The starting design was a 93-residue minibinder directed at a Cupin 2 conserved barrel domain-containing protein from Actinomycetes. All structures were computed, and the effect of each substitution was inferred from the predicted interface rather than measured.

Target sequence: MDARRVRRWSVVLQPGEALDYVAADWADTLVVVTRGELELECRSGRRARFAAGAVLAPAAIPVRRLLNPGPEPLMLSAVARRPHR

Starting binder sequence: SDDEDDVREIMTFIINGYIFVFDFVRKKKYIDVDLDIYDKKTGKFLASAEVPPAASLKLEPVKKVKIHYKEEDSPVRLSFDEEFGVWKIEFLN

In silico complex, binder last:
Amino acid sequence: MDARRVRRWSVVLQPGEALDYVAADWADTLVVVTRGELELECRSGRRARFAAGAVLAPAAIPVRRLLNPGPEPLMLSAVARRPHR
Amino acid sequence: SDDEDDVREIMTFIINGYIFVFDFVRKKKYIDVDLDIYDKKTGKFLASAEVPPAASLKLEPVKKVKIHYKEEDSPVRLSFDEEFGVWKIEFLN
């Protein structure tokens, strides 16, 4: 595999927006909260909030949805191992 | 293979007046991550940690990671939320 086989991308959720978790989109992905507050909703229905600076691996958590409970844009930066060829 | 196990990529973020430098090292089954944190105003190194790598979808337990503070009384504290597998960073400045 090539030195450039790490994929990077960003997600922005406006206040009150939610993003359904799709396992294929987040496989081998590490996520940093770079601005705002992230609310994780687990498949059990439990929820927790994490401020900017939080680091998570969504595939290791039984995540159902990612939510922005706050009044400012939530910014997430993600890094994933590229599933190549 | 011509591919290297220790392929590296560095990402830098500014969060709450601190500089976060993530050093991503691609391994066979995961991405290993080192995090260095600096004070933005002074450039002073404050802390480093190994951040848990992304795991397979069958959700192996997130292992303990090593944390190193440059000073005993660091203004940045890292903790791990075991229930959700999330690293939290507290800013005490």

The binder lay against the target mainly through its strands. Binder F13, F22 and F24 covered a hydrophobic patch that included target L30, V32, V55 and V79, while binder W87 formed a backbone hydrogen bond with target V55. Binder F84 and V86 gathered around target F50, and salt bridges joined binder E9 to target R8 and binder E83 to target R46. Each trial changed the binder alone and was compared with the best design so far, called the reference.

## Trial 1: I31Y and D81Y

Binder I31 rested against target A80 and R81, and binder D81 grazed target F50. With I31Y and D81Y, predicted binding came out far weaker than for the reference. The variant could not be placed reliably, and the effects of the two tyrosines could not be separated.

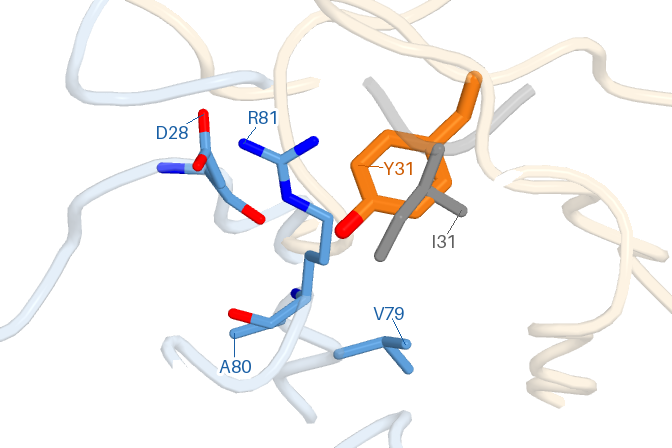
I31Y laid onto the earlier pose, with the old side chain gray, the new one orange and target D28, V79, A80 and R81 blue. Dashes in these pictures mark polar contacts in a single prediction; some don't hold up in repeat predictions, and the text doesn't count them.

## Trial 2: M11D

Binder M11, in the first strand, contacted target R8 and V79. M11D was of interest because it impaired predicted binding. No dependable pose emerged. Although aspartate could in principle pair with the arginine, losing methionine's long nonpolar chain probably mattered more.

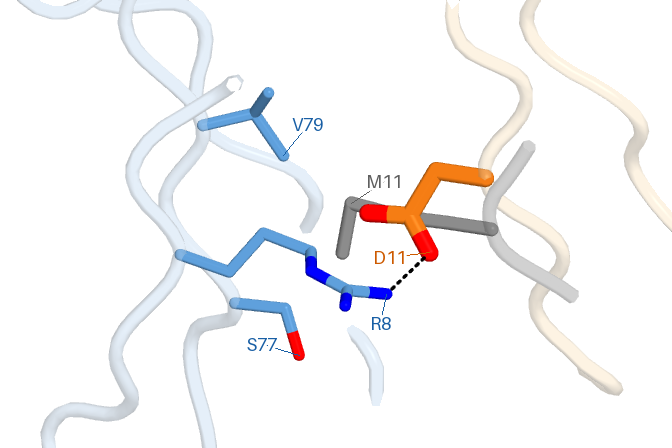
M11D with target R8, S77 and V79.

## Trial 3: F84L

Binder F84 reached from a loop to target C42, R47, A48 and F50. F84L was predicted to be highly detrimental relative to the reference. The binder's placement became uncertain, perhaps because leucine could not cover this patch as the broad, flat ring had.

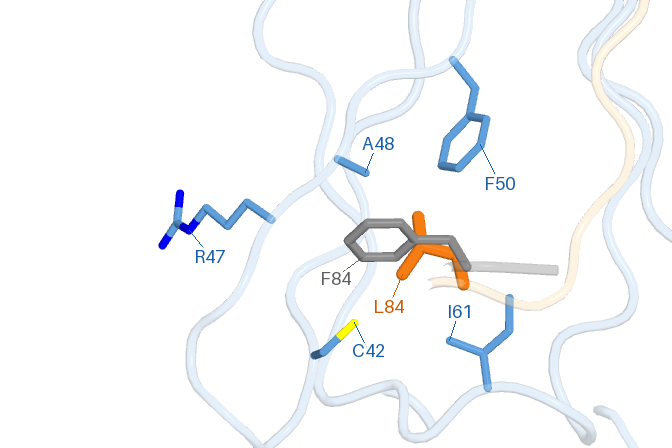
F84L with target C42, R47, A48, F50 and I61.

## Trial 4: F13Y

Binder F13, in the first strand, lay against target V32, T34 and S77. With F13Y, modelled binding came out weaker than for the reference. The added hydroxyl may have made the side chain too long for the site, though there was no reliable pose to confirm this.

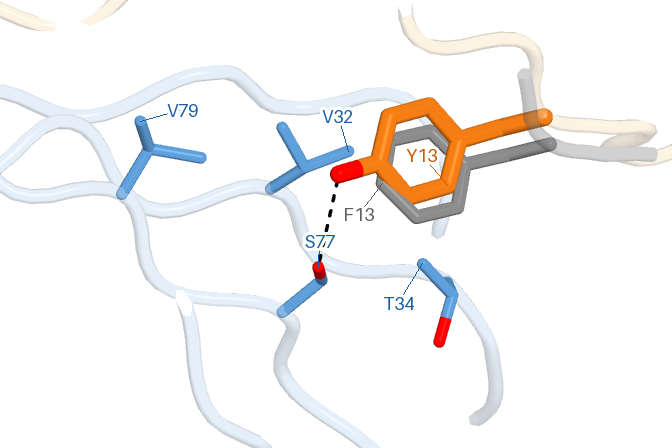
F13Y with target V32, T34, S77 and V79.

## Trial 5: D81V

Binder D81, in the sixth strand, made only glancing contact with target F50. D81V was notable because it severely impaired predicted binding. The complex was left poorly defined, and so small an original contact did not explain the loss.

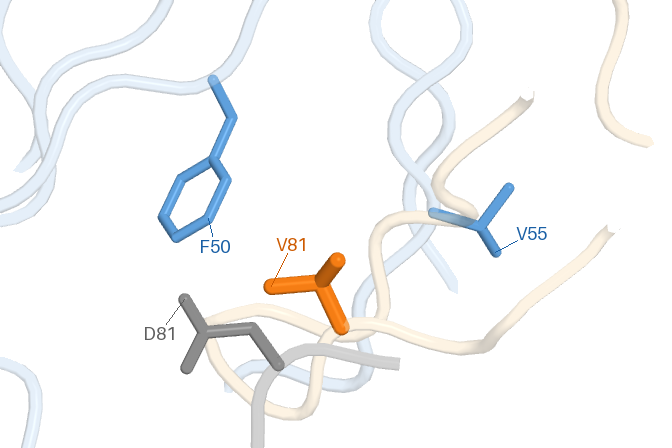
D81V laid onto the earlier pose, with target F50 and V55.

## Trial 6: F22K

Binder F22, in the second strand, covered target V32 and V55. F22K was expected to be strongly detrimental to binding relative to the reference. No trustworthy arrangement was found. The likely cause was the cost of burying a charge against two valines, together with the loss of the ring's packing.

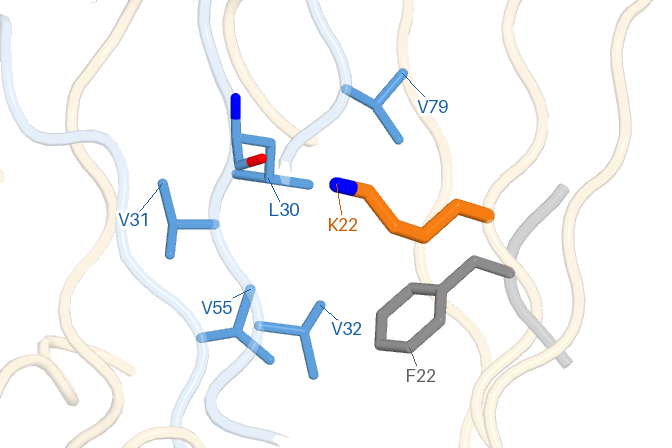
F22K laid onto the earlier pose, with target L30, V32, V55 and V79.

## Trial 7: N16E and D81S

Binder N16 sat in a loop without lasting target contact, while binder D81 brushed target F50. With N16E and D81S, computed binding came out weaker than for the reference. The pose was uncertain. The result echoed the earlier losses on replacing D81, but N16E could also have contributed.

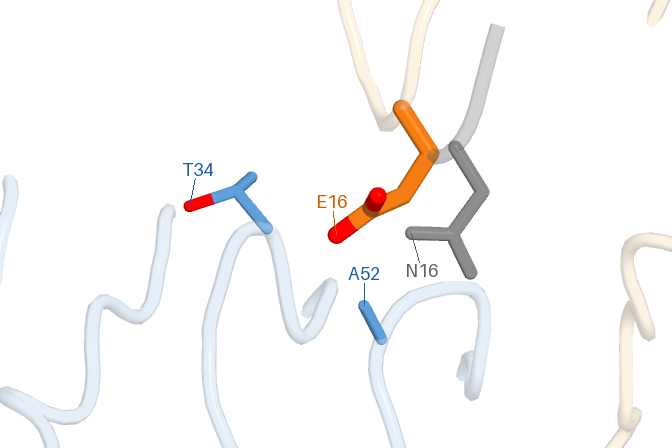
N16E with target T34 and A52.

## Trial 8: R8F

The binder's own R8, in the first strand, had no consistent partner on the target. R8F merited attention because it greatly impaired predicted binding. The variant had no well-defined position, and the contacts offered no explanation.

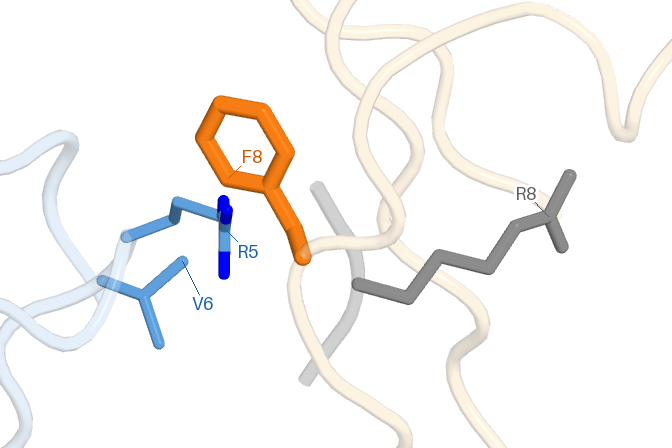
Binder substitution R8F with target R5 and V6.

## Trial 9: W87L

Binder W87, in the seventh strand, leaned on target V55 and shared a backbone hydrogen bond with it. W87L was predicted to be beneficial for binding, and the variant became the reference. Leucine preserved both interactions, and binder F84 gained contact with target I61. The backbone bond did not require tryptophan, and the smaller side chain may have let the neighboring loop settle closer.

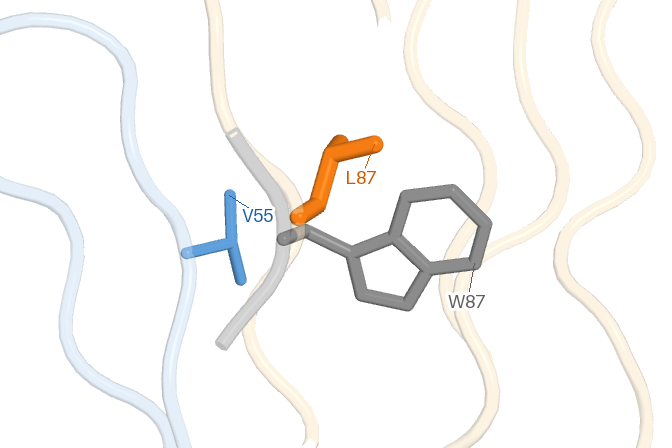
W87L with target V55.

## Trial 10: F84V

Binder F84 now touched target C42, A48, F50 and I61. With F84V, predicted binding came out far weaker than for the reference. As with leucine, no reliable pose remained, suggesting that smaller aliphatic side chains could not fill the space occupied by the ring.

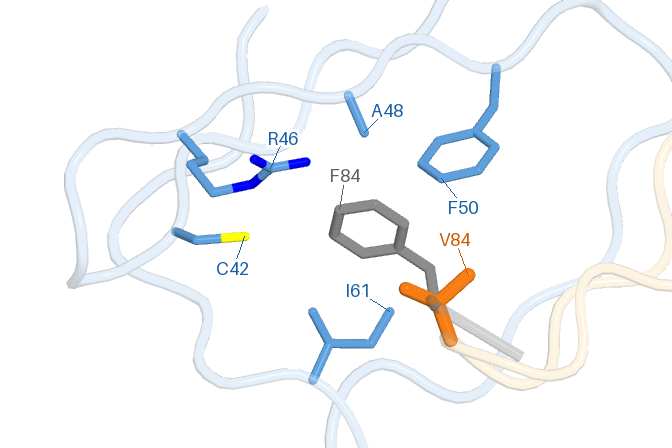
F84V with target C42, R46, A48, F50 and I61.

## Trial 11: P53L

Binder P53, in the fourth strand, only just reached target L30. P53L was of interest because it improved predicted binding, and it was carried forward. Leucine packed against target L56 and A57. Binder V7 gained contact with target R81, and binder R26 formed a salt bridge with target D28, while binder K28 and I31 lost their contacts around target R81. Leucine's longer nonpolar reach probably helped, as may the removal of proline from a strand.

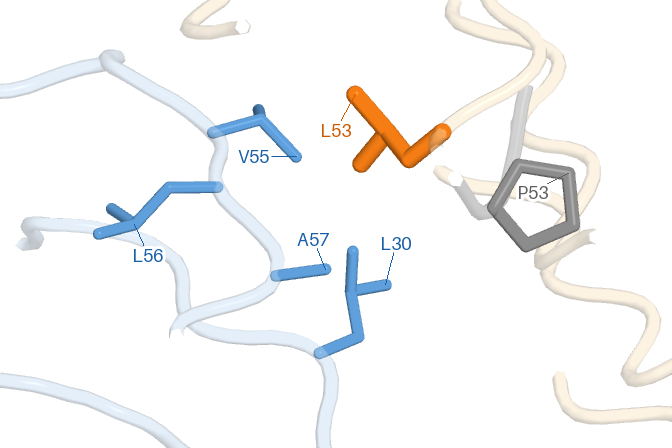
P53L with target L30, V55, L56 and A57.

## Trial 12: L53K and A54M

Binder L53 contacted target L56 and A57, and binder A54 skimmed target A57 and A60. Together, L53K and A54M were predicted to be detrimental relative to the reference. The methionine reached target L30, V55 and L56, but the lysine found no stable partner, and the bridge from binder R26 to target D28 disappeared. A charge probably suited this nonpolar surface poorly, although neither substitution was tested alone.

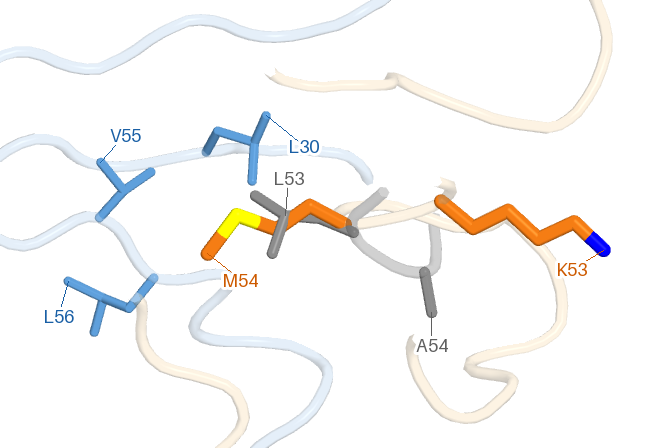
A54M and L53K with target L30, V55 and L56, the old binder laid onto the new pose.

## Trial 13: D6Q

Binder D6 lay in a loop near the N-terminus, with no persistent target contact. With D6Q, modelled binding came out about equal to that of the reference, which was retained. Glutamine grazed target R5, and binder D5 formed a salt bridge with the same arginine, while binder R26 lost contact with target R81. These peripheral changes apparently counted for little overall.

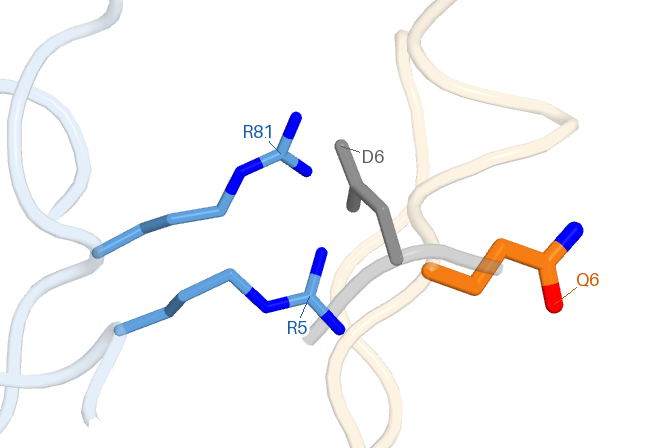
D6Q with target R5 and R81.

## Trial 14: R26F

Binder R26, in the second strand, formed a salt bridge with target D28 but also lay against the positively charged target R81. R26F was notable because it improved predicted binding, and the variant became the reference. The ring contacted target L30, V79, A80 and R81, and binder F26 and K27 both made backbone hydrogen bonds to target R81. Broader packing and relief of charge repulsion probably outweighed the lost salt bridge.

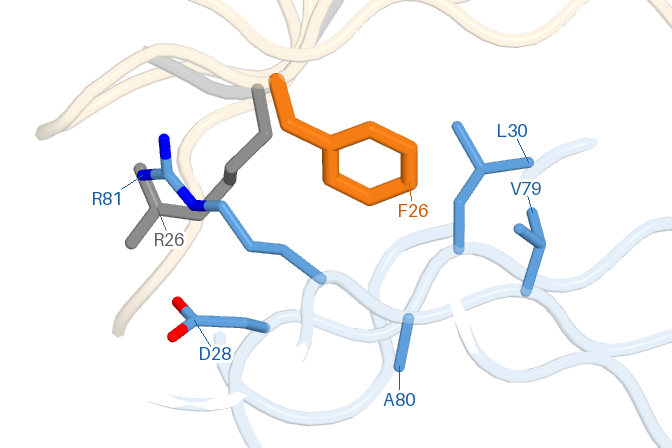
R26F with target D28, L30, V79, A80 and R81.

## Trial 15: V33I

Binder V33, in the third strand, touched target V55 at this stage. V33I was predicted to be neutral for binding and was not kept. Isoleucine added contact with target L30, but other interactions were lost, including the hydrogen bond from binder F26 to target R81. The gain and the losses may have cancelled.

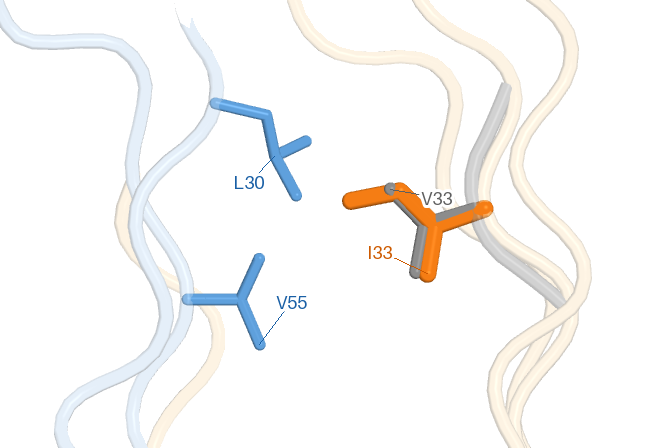
V33I with target L30 and V55.

## Trial 16: F26Y and D81I

Binder F26 contacted target L30, V79, A80 and R81, and binder D81 now rested on target F50. With F26Y and D81I, computed binding came out weaker than for the reference. The tyrosine hydrogen-bonded to the backbone of target V79 but packed only against target R81, while the isoleucine stayed on target F50. Reduced ring packing was a plausible cause, but so was replacing D81, which had accompanied a loss each time.

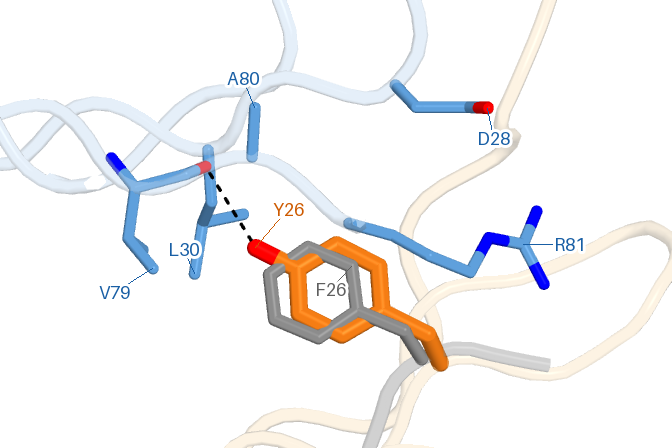
F26Y with target D28, L30, V79, A80 and R81.

## Trial 17: D3E and F26D

Binder D3, in the N-terminal loop, touched target H84, and binder F26 spanned target L30, V79, A80 and R81. The pairing of D3E and F26D merited attention because it severely impaired predicted binding. The glutamate made no lasting contact. The aspartate formed a salt bridge with target R81 but gave up the ring's nonpolar partners. That lost packing was the likelier cause, though D3E could not be excluded.

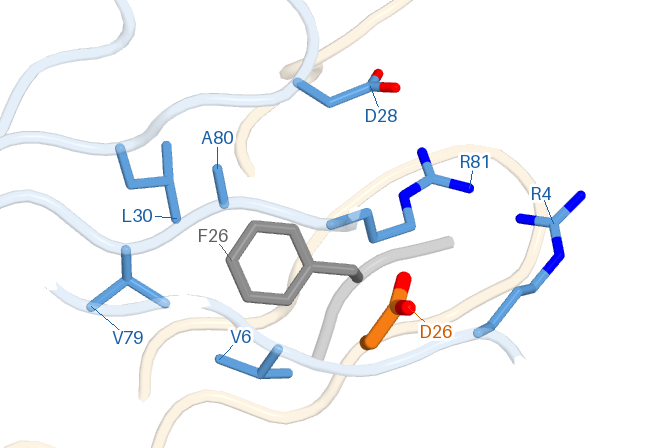
F26D with target D28, L30, V79, A80 and R81.

## Trial 18: F13E and L53F

Binder F13 lay against target V32, T34 and S77, and binder L53 against target V55 and L56. Together, F13E and L53F were predicted to be beneficial, and both were carried forward. The glutamate kept contact with target T34, formed a salt bridge with target R8 and hydrogen-bonded to target S77. The new phenylalanine retained leucine's partners and added target L30, which binder F26 relinquished. Each side chain seemed to match its surroundings, one polar and one hydrophobic, but neither could be credited alone.

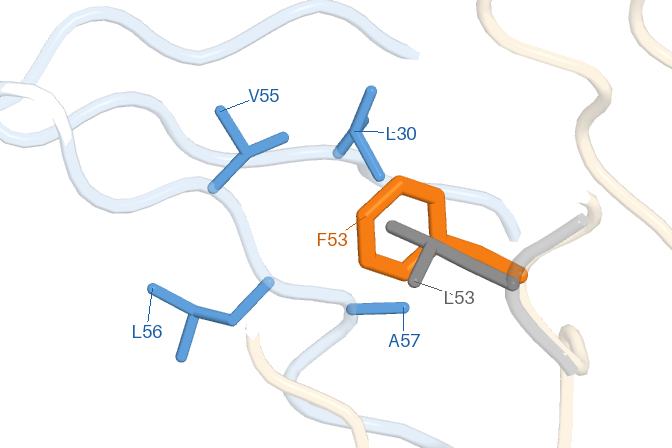
L53F with target L30, V55, L56 and A57.

## Trial 19: A54P

Binder A54, in the fourth strand, lightly touched target A57 and A60. With A54P, predicted binding came out about equal to that of the reference, which remained unchanged. Proline settled against target A60, and binder I31 gained contact with target D28. The position appeared to tolerate a more rigid residue without profiting from it.

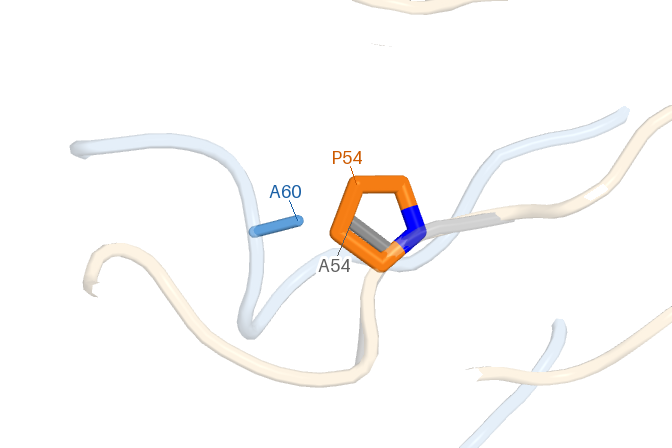
A54P with target A60.

## The best design and the target's preferences

The best design was the variant from trial 18, which differed from the start by F13E, R26F, P53F and W87L. Its predicted binding was far stronger than that of the starting design, and its interface was modelled with confidence.

Final binder sequence: SDDEDDVREIMTEIINGYIFVFDFVFKKKYIDVDLDIYDKKTGKFLASAEVPFAASLKLEPVKKVKIHYKEEDSPVRLSFDEEFGVLKIEFLN

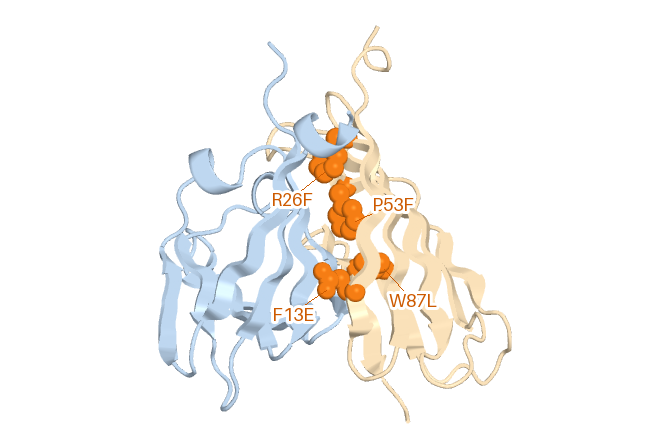
The whole final complex, with the target pale blue, the binder pale orange and the side chains that differ from the start as orange spheres.

The predictions favored a binder that covered the hydrophobic face formed by target L30, V32, V55, L56 and V79, using phenylalanines at binder positions 22, 24, 26 and 53. They also favored phenylalanine over smaller aliphatic residues at binder position 84, beside target C42, A48 and F50. Larger was not always better, since leucine was preferred to tryptophan at binder position 87, where the backbone paired with target V55.

Around this core, the favored design set acidic residues against arginines, with binder E9 and E13 meeting target R8 and binder E83 meeting target R46. Target R81 was instead held by packing and backbone hydrogen bonds, and methionine was preferred to aspartate at binder position 11.

The predictions argued against the charged residues tried at binder positions 11, 22 and 26, and against tyrosine at 13. Lysine at 53 and tyrosine at 26 were also disfavored, though only in paired substitutions. Finally, the predictions favored keeping binder R8 and D81, whose replacement was costly even though they made little contact with the target.